Interviewer: The target is a DUF3509 domain-containing protein, with this sequence: MQHIIQVDNTLWALISRLQGKELQTPSRSARFRITTVDANRVVIETGSEDSQLALTRAAFQQTLDYLAGNNHFGQAQAVEISSNHTYEKAGPLCQAARYRAEGKPGRTNITYILPILEQCQAVGIRSTTPNSTWLLP

The starting binder is a nanobody, numbered sequentially rather than by an antibody scheme: QVQLVESGGGLVQAGGSLRLSCAASGSTYTLFFAGWYRQAPGKQRELVATIFSSGGTYYADSVKGRFTISRDNAKNTVYLQMNSLKPEDTAVYYCRHVYFSRRGLLDYWGQGTQVTVSS

Co-folded model of the target and the binder:
């Protein structure tokens, strides 16, 4: 079985089926809801404050590019998620997922991208500390 | 250590074409994206075009339809095809490669190549 490393129309259709669903963050300590999915992004709501965040199709691809490019295939090759609001303090996976070639990096998004990819069977997540992730076979 | 070598710059008349090349050597890392930037005298460096490892591209509005970025993965080379050149395209053009590593994103720049478009 080939790894899922491209955000093609097949993967995006699987992601689109999640519209309306509630998922948990990697630690399973918080929930978020997928409100809309269009051709270019997933919009989620986080927490009780009605906070919204758009997860671009590019951010999903950048996440997979990081994992594949650094050989994080299988659980033995997991990488720590190491998310941080402050870009310079974040781990490299978090940095790659929000990187922009033009302008400043985006908001922290990896903690929401990974559970979505998990539902699509693209990645595995270790929910115990330290939270980590890998590409599924 | 990664080294980026630009080539293909020079003097060209308006309406003409040039093809810039950026060859990478010494890298054992996987490319995240590559891009071309330019800086005219007295101006800040600006993004011209990018290509991501996934194949996605971006172009500045001032060059859309005239410039095309492409890459040859086997040669570790990124190209910028510049058509219908205008005097305002005159600048030093820099290539940029960003690579994945387990320690973070690694960012490299070339030394630049001059493009001069005469009217």
């Amino acid at each position: 079985m080939q790894h899922i490393i491209q955000v093609d129309n097949t993967l995006w259709a699987l992601i689109s089926r999640l519209q309306g669903k509630e998922l948990q963050t990697p630690s399973r300590s918080a929930r978020f809801r997928i409100t809309t999915v269009d051709a270019n992004r997933v919009v989620i709501e986080t927490g009780s404050e009605d906070s919204q965040l758009a997860l671009t199709r590019a951010a999903f691809q950048q996440t997979l590019d990081y994992l594949a490019g650094n050989n994080h295939f299988g659980q033995a090759q997991a990488v720590e998620i190491s998310s941080n609001h402050t870009y310079e303090k974040a781990g490299p996976l978090c940095q790659a997922a929000r990187y922009r070639a033009e302008g400043k990096p985006g908001r922290t998004n990896i903690t929401y991208i990974l559970p979505i990819l998990e539902q699509c069977q693209a990645v595995g997540i270790r929910s115990t500390t330290p939270n980590s992730t890998w590409l599924l076979p | 250590q990664v080294q980026l070598v630009e080539s293909g710059g020079g003097l060209v008349q308006a309406g003409g074409s040039l093809r810039l090349s950026c060859a990478a050597s010494g890298s054992t890392y996987t490319l995240f994206f590559a891009g071309w930037y330019r800086q005219a005298p007295g101006k800040q460096r600006e993004l011209v075009a990018t290509i991501f490892s996934s194949g996605g591209t971006y172009y500045a509005d001032s060059v859309k339809g005239r410039f095309t970025i492409s890459r040859d993965n086997a040669k570790n080379t990124v190209y910028l095809q510049m058509n219908s050149l205008k005097p305002e395209d005159t600048a030093v053009y820099y290539c940029r490669h960003v690579y994945f590593s387990r320690r973070g994103l690694l960012d490299y720049w070339g030394q630049g190549t001059q493009v001069t478009v005469s009217s």

Where do they meet?

Designer: The site spans the target's helical residues from Ala58 to Asn70 and from Pro92 to Ala96, plus loop residues including His72, Gln77 and Tyr99 to Gly103. All three of the binder's CDR loops reach it. The structures are computed, and every shift in binding reflects how a structure prediction model rates that variant's interface, with nothing measured.

Interviewer: The first candidate puts tyrosine in place of the binder's Gly104, in CDR3.

Designer: Gly104 only grazes the target's Pro92. With tyrosine, computed binding goes down, and no reliable pose emerges. The loop may lack room for a ring or need glycine's flexibility.

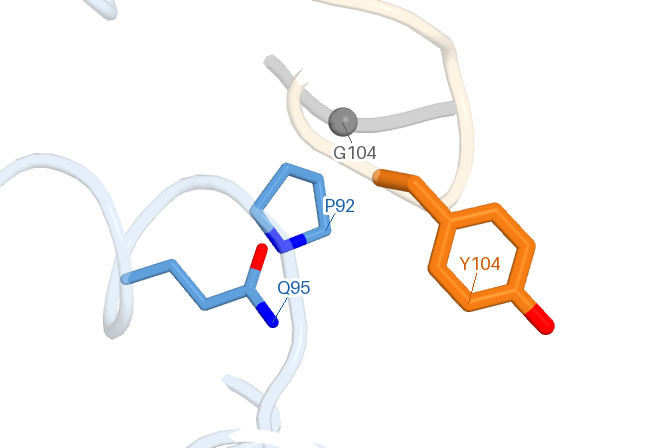
Tyrosine in place of Gly104 near the target's Pro92 and Gln95, with the old side chain gray, the new one orange and target residues blue. These views use one predicted model apiece and draw its polar contacts as dashes; a bond that most other predictions lack is treated as absent in the text.

Interviewer: What about isoleucine in place of the binder's Ser101?

Designer: That CDR3 serine lightly brushes the target's Tyr66, Asn70 and Pro92. The candidate ranks worse, and its placement is uncertain. Perhaps the position needs something smaller or more polar.

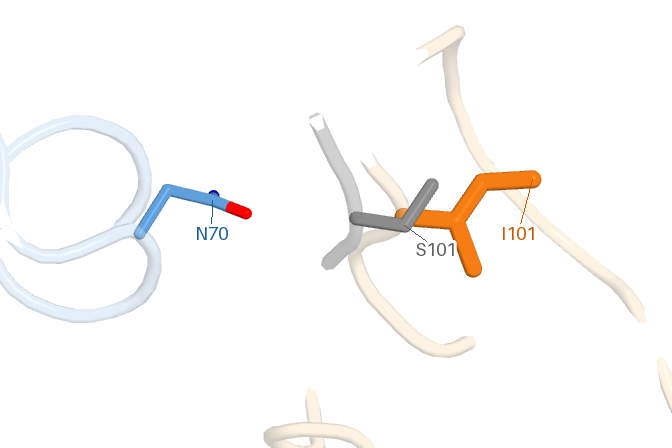
Isoleucine in place of Ser101, with the target's Asn70.

Interviewer: And threonine in place of Ser101?

Designer: It replaces the same light contacts, and computed binding goes up sharply. Threonine itself touches the target no more than serine does, but its neighbors adjust. The binder's Phe100 leaves the target's Asp65, meets Gln95 and gains a backbone hydrogen bond to Asn70, while the binder's Val98 settles against the target's Tyr99. A small branched side chain that keeps the hydroxyl may steady the loop. This becomes the running best, so Thr101 carries forward.

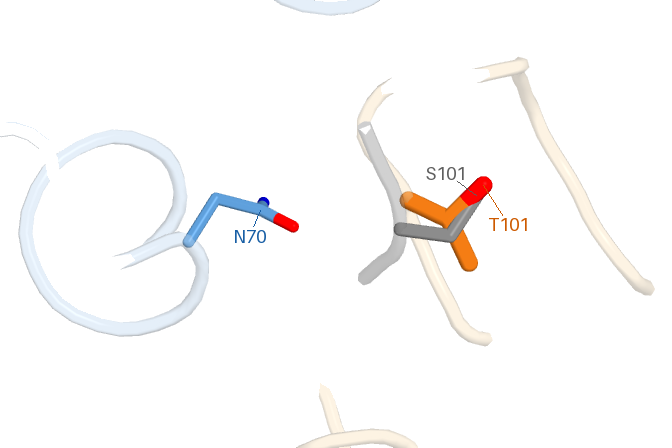
Threonine in place of Ser101, with the target's Asn70.

Interviewer: How does leucine fare in place of the binder's Phe32?

Designer: This CDR1 ring lies against the target's Gln62, Asp65 and Ala96. The change is predicted to be harmful. Leucine touches Gln62 and Tyr99 instead, and although contacts form around the target's Arg100 to Gly103, the binder's Thr30 loses Gly69. A flat ring probably covers this helical surface better.

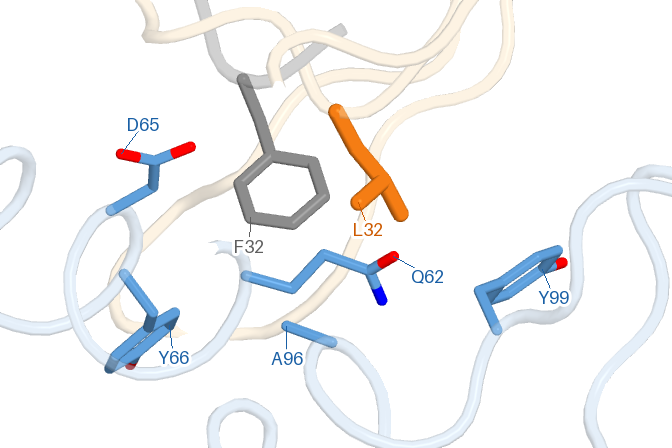
Leucine in place of Phe32, with the target's Gln62, Asp65, Tyr66, Ala96 and Tyr99.

Interviewer: Suppose proline goes in place of the binder's Val98.

Designer: The valine, in CDR3, rests on the target's Tyr99. This candidate ranks far worse. Proline keeps that contact, but elsewhere some contacts form while the binder's Thr30 and Phe52 lose the target's Gly69 and Gln62, respectively. Proline's constrained backbone may distort the loop.

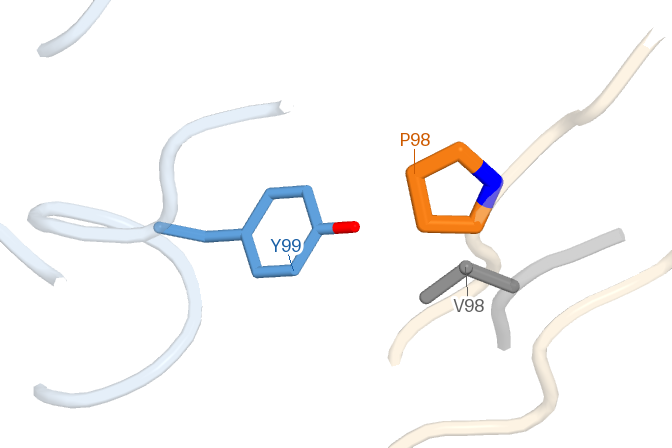
Proline in place of Val98, with the target's Tyr99.

Interviewer: What happens with serine in place of the binder's Arg102?

Designer: In the running best, this CDR3 arginine lies against the target's Asn70 and His72 and hydrogen-bonds to Gln77 and the Asn70 backbone. Its own backbone also bonds to Asn70. Computed binding drops steeply. Serine merely skims Pro92, and the binder's Phe100 loses its Asn70 bond and Gln95 contact. Serine seems too short to reach arginine's partners.

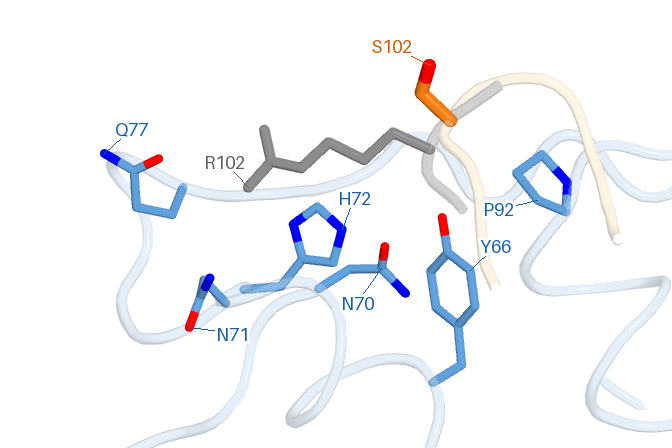
Serine in place of Arg102, with the target's Asn70, His72, Gln77 and nearby residues.

Interviewer: Methionine in place of Arg102?

Designer: Against the same arginine contacts, the change is computed to be unfavorable. Methionine only grazes the target's Pro92, and the binder's Ser53 loses its hydrogen bond to the target's Asp65. Length without hydrogen-bond donors is apparently not enough.

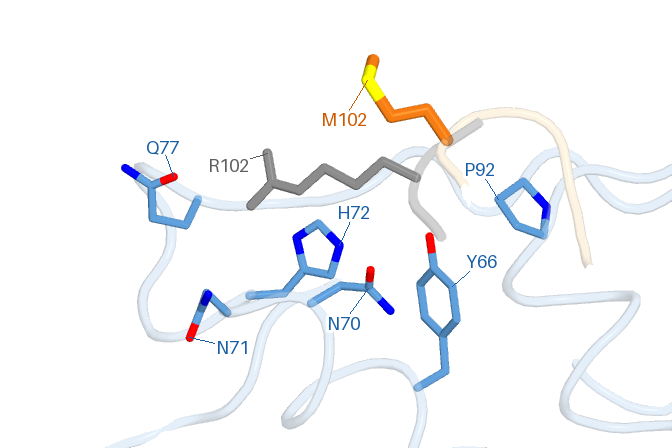
Methionine in place of Arg102, with the target's Asn70, His72, Gln77 and nearby residues.

Interviewer: Proline in place of Arg102?

Designer: Again the side chain reaching the target's Asn70, His72 and Gln77 is replaced, and the candidate ranks much worse. The pose shifts, proline hardly touches Pro92, and the binder's Phe100 loses its Asn70 bond. Proline offers neither reach nor a backbone NH, which may explain the disruption.

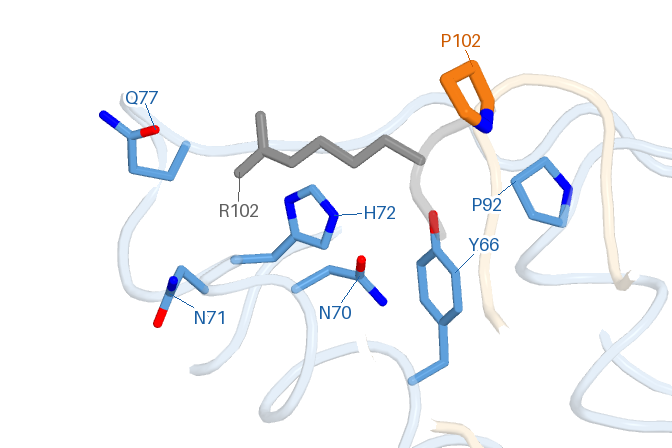
Proline in place of Arg102, with the target's Asn70, His72, Gln77 and nearby residues.

Interviewer: What does aspartate do in place of the binder's Phe100?

Designer: That CDR3 ring nestles among the target's Tyr66, Gln95, Ala96 and Tyr99, with its backbone bonded to Asn70. The change is predicted to be very harmful, leaving no dependable pose. A small charged group is probably a poor fit for this largely nonpolar patch.

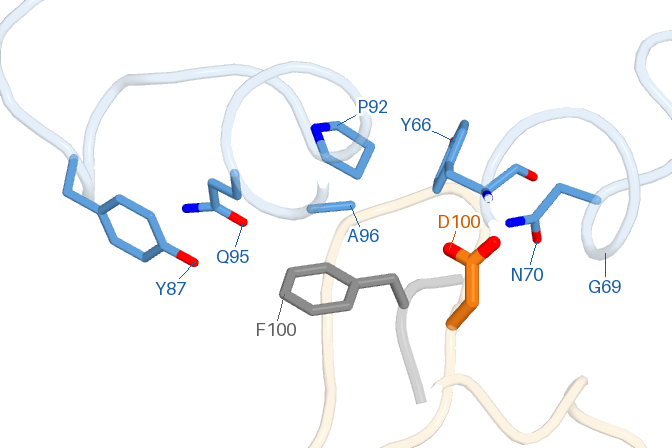
Aspartate in place of Phe100, laid onto the earlier design's pose, with the target's Tyr66, Asn70, Gln95, Ala96 and nearby residues.

Interviewer: Consider glutamine in place of the binder's Thr101.

Designer: Threonine has only faint contact with the target's Tyr66, Asn70 and Pro92. Computed binding goes down a long way. Glutamine just brushes Pro92, and the binder's Phe100 loses Gln95, Ala96 and its backbone bond to Asn70. Together with the isoleucine result, this suggests that a compact, hydroxyl-bearing residue best positions the neighboring ring.

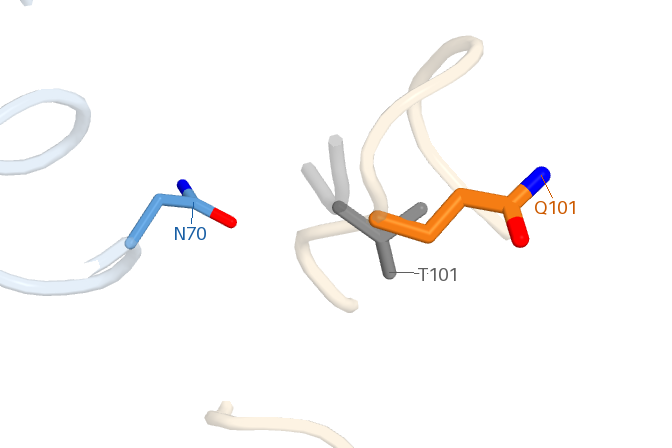
Glutamine in place of Thr101, with the target's Asn70.

Interviewer: And valine in place of the binder's Phe100?

Designer: The ring it replaces spans the target's Tyr66, Gln95, Ala96 and Tyr99. The candidate ranks far worse. Valine reaches only Tyr66, and the binder's Arg102 no longer lies against Asn70 and His72. Valine is nonpolar but likely too small to fill the space.

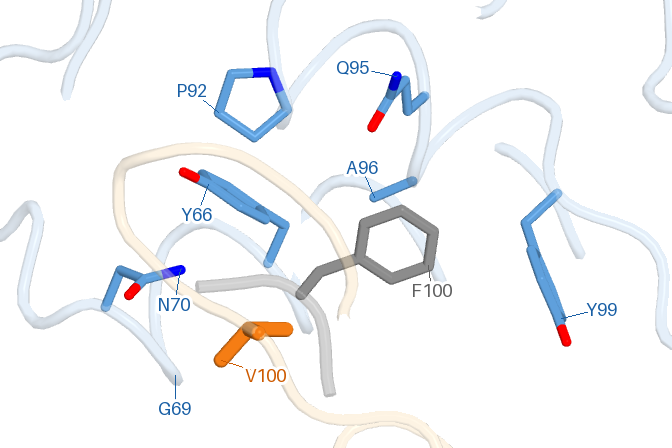
Valine in place of Phe100, with the target's Tyr66, Gln95, Ala96, Tyr99 and nearby residues.

Interviewer: How about tyrosine in place of the binder's Thr30, in CDR1?

Designer: Thr30 touches the target's Gly69 and hydrogen-bonds to its backbone. The change is predicted to be harmless, with no clear gain. Tyrosine keeps the contact but loses the bond, so that bond seems dispensable. The running best keeps threonine.

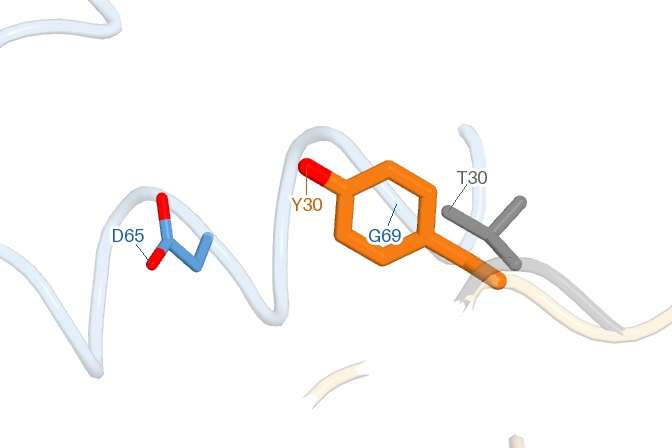
Tyrosine in place of Thr30, with the target's Asp65 and Gly69.

Interviewer: Isoleucine in place of the binder's Phe100?

Designer: Compared with the ring set among the target's Tyr66, Gln95, Ala96 and Tyr99, this is computed to be unfavorable. Isoleucine touches Tyr66 and Asn70, and the binder's Arg102 again loses its snug fit against Asn70 and His72. Isoleucine's extra carbon may soften the loss relative to valine, without supplying a flat face.

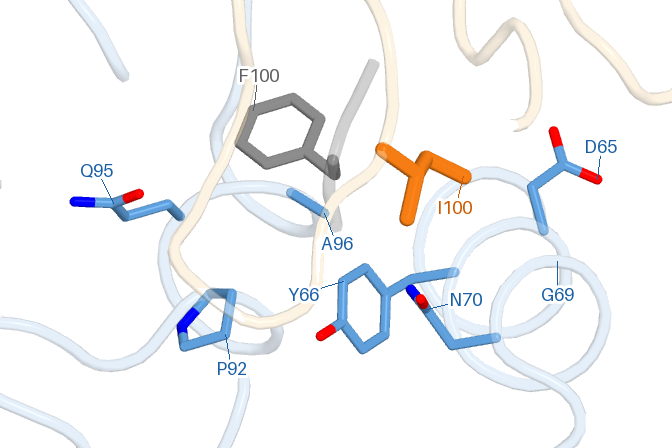
Isoleucine in place of Phe100, with the target's Tyr66, Asn70, Gln95, Ala96 and nearby residues.

Interviewer: What about glutamine in place of the binder's Arg102?

Designer: Arginine engages the target's Asn70, His72 and Gln77, and without it the candidate ranks worse. Glutamine keeps the His72 contact but none of the hydrogen bonds. Though polar, it presumably lacks the reach and spread of arginine's donors.

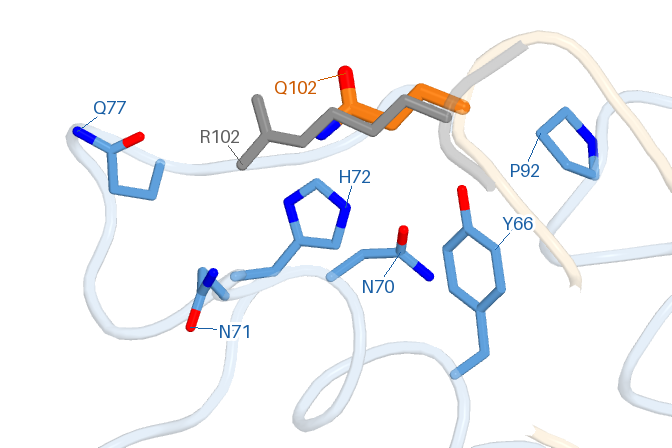
Glutamine in place of Arg102, with the target's Asn70, His72, Gln77 and nearby residues.

Interviewer: Tyrosine in place of the binder's Phe100?

Designer: This adds a hydroxyl to the ring that contacts the target's Tyr66, Gln95, Ala96 and Tyr99. Computed binding falls sharply, and the binder has no trustworthy placement. There are no contacts to explain it, though the hydroxyl may find neither room nor a partner.

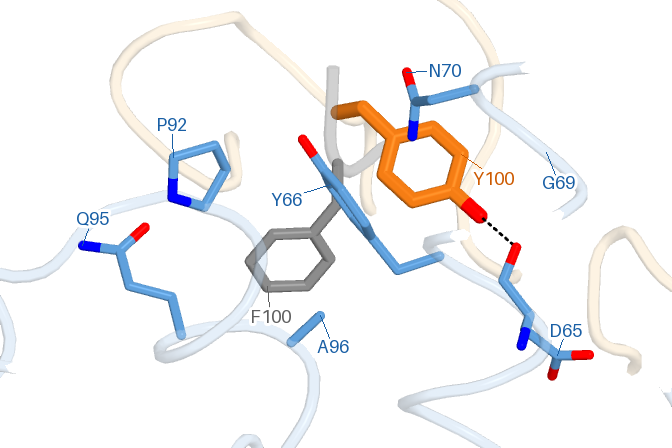
Tyrosine in place of Phe100, with the target's Tyr66, Gln95, Ala96 and nearby residues.

Interviewer: And tyrosine in place of the binder's Arg102?

Designer: Replacing the arginine that bonds to the target's Asn70 and Gln77 is predicted to be harmful here too. Tyrosine only skims Tyr66, Asn70 and Pro92. A rigid ring seemingly cannot follow arginine's path to those polar partners.

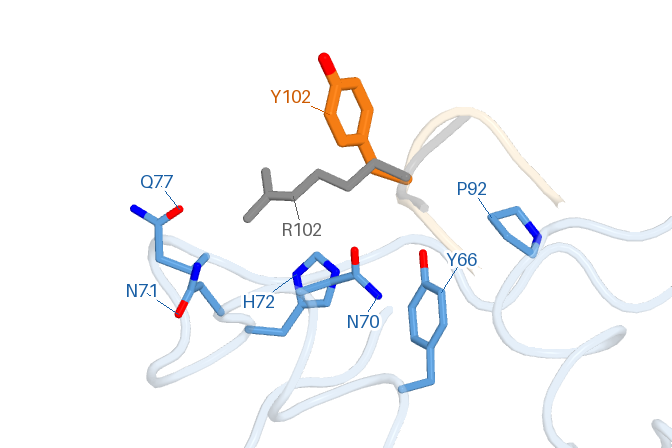
Tyrosine in place of Arg102, with the target's Tyr66, Asn70, Pro92 and nearby residues.

Interviewer: How does histidine do in place of the binder's Phe33?

Designer: That CDR1 ring sits against the target's Tyr99 and Ala101. The candidate ranks about the same. Histidine keeps both contacts and adds a hydrogen bond to Tyr99, while the binder's Thr30 loses its bond to Gly69. Either ring appears to serve, and Phe33 stays.

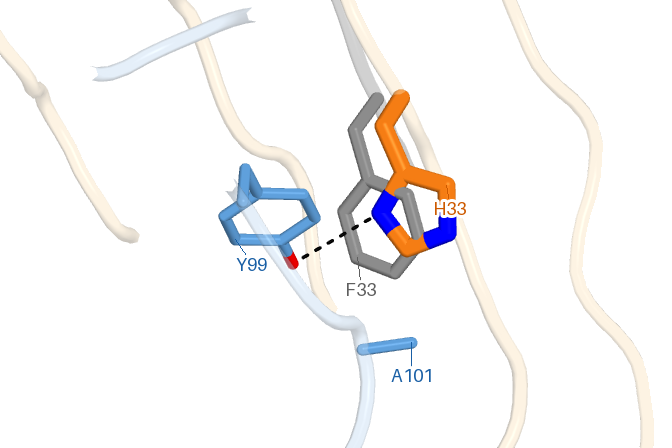
Histidine in place of Phe33, with the target's Tyr99 and Ala101.

Interviewer: What about methionine in place of the binder's Phe52?

Designer: This CDR2 phenylalanine touches the target's Gln62. Computed binding goes up, making this the running best. Methionine lies along the target's Tyr99, Arg100 and Ala101. The binder's Thr50 gains a hydrogen bond to the Ala101 backbone, its Phe33 reaches Gly103 and its Ser54 meets Ala58, while its Thr30 and Phe32 let go of Gly69 and Asp65, respectively. The flexible side chain probably lets the binder settle closer to the target's loop.

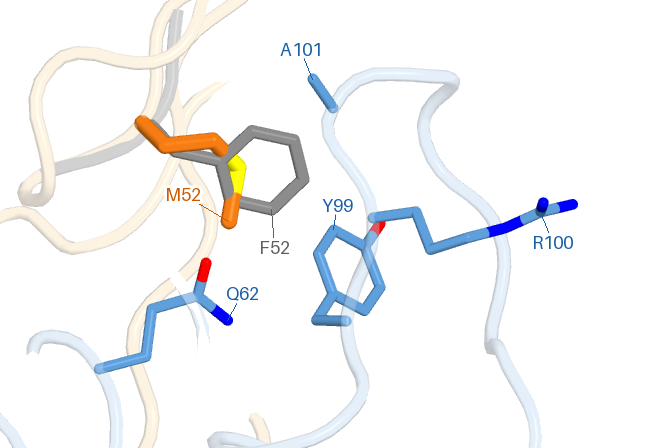
Methionine in place of Phe52, with the old binder laid onto the new pose and the target's Gln62, Tyr99, Arg100 and Ala101.

Interviewer: Which design comes out best overall?

Designer: The one carrying Thr101 and Met52, which ranks far better than the start and has a confidently predicted interface. Its sequence is: QVQLVESGGGLVQAGGSLRLSCAASGSTYTLFFAGWYRQAPGKQRELVATIMSSGGTYYADSVKGRFTISRDNAKNTVYLQMNSLKPEDTAVYYCRHVYFTRRGLLDYWGQGTQVTVSS

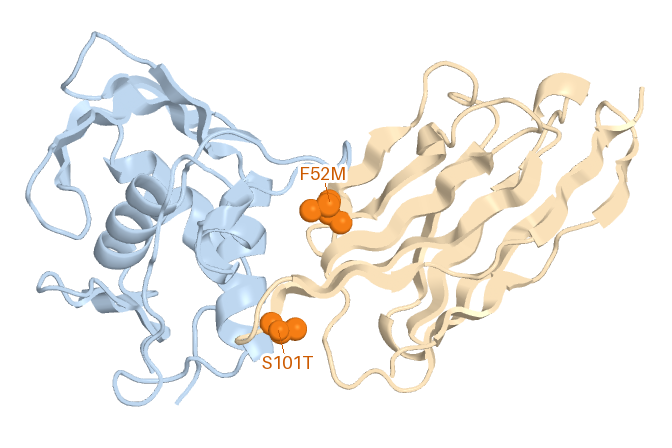
The whole final complex, with the target pale blue, the binder pale orange and the side chains that differ from the start as orange spheres.

Interviewer: So what does this target want from a binder?

Designer: The predictions favor a CDR3 with phenylalanine at 100, set among the target's Tyr66, Gln95, Ala96 and Tyr99, and arginine at 102, reaching Asn70, His72 and Gln77. Between them they favor threonine, apparently for loop shape, since it makes little contact.

Elsewhere on the binder, they favor phenylalanine over leucine at 32 and flexible methionine at 52, against the target's Tyr99 to Ala101. Binder position 33 accepts phenylalanine or histidine, and 30 accepts threonine or tyrosine. The changes to avoid, on these predictions, are proline at 98, tyrosine at 104, isoleucine or glutamine at 101, and every replacement tried for Phe100 or Arg102, even one as similar as tyrosine for phenylalanine.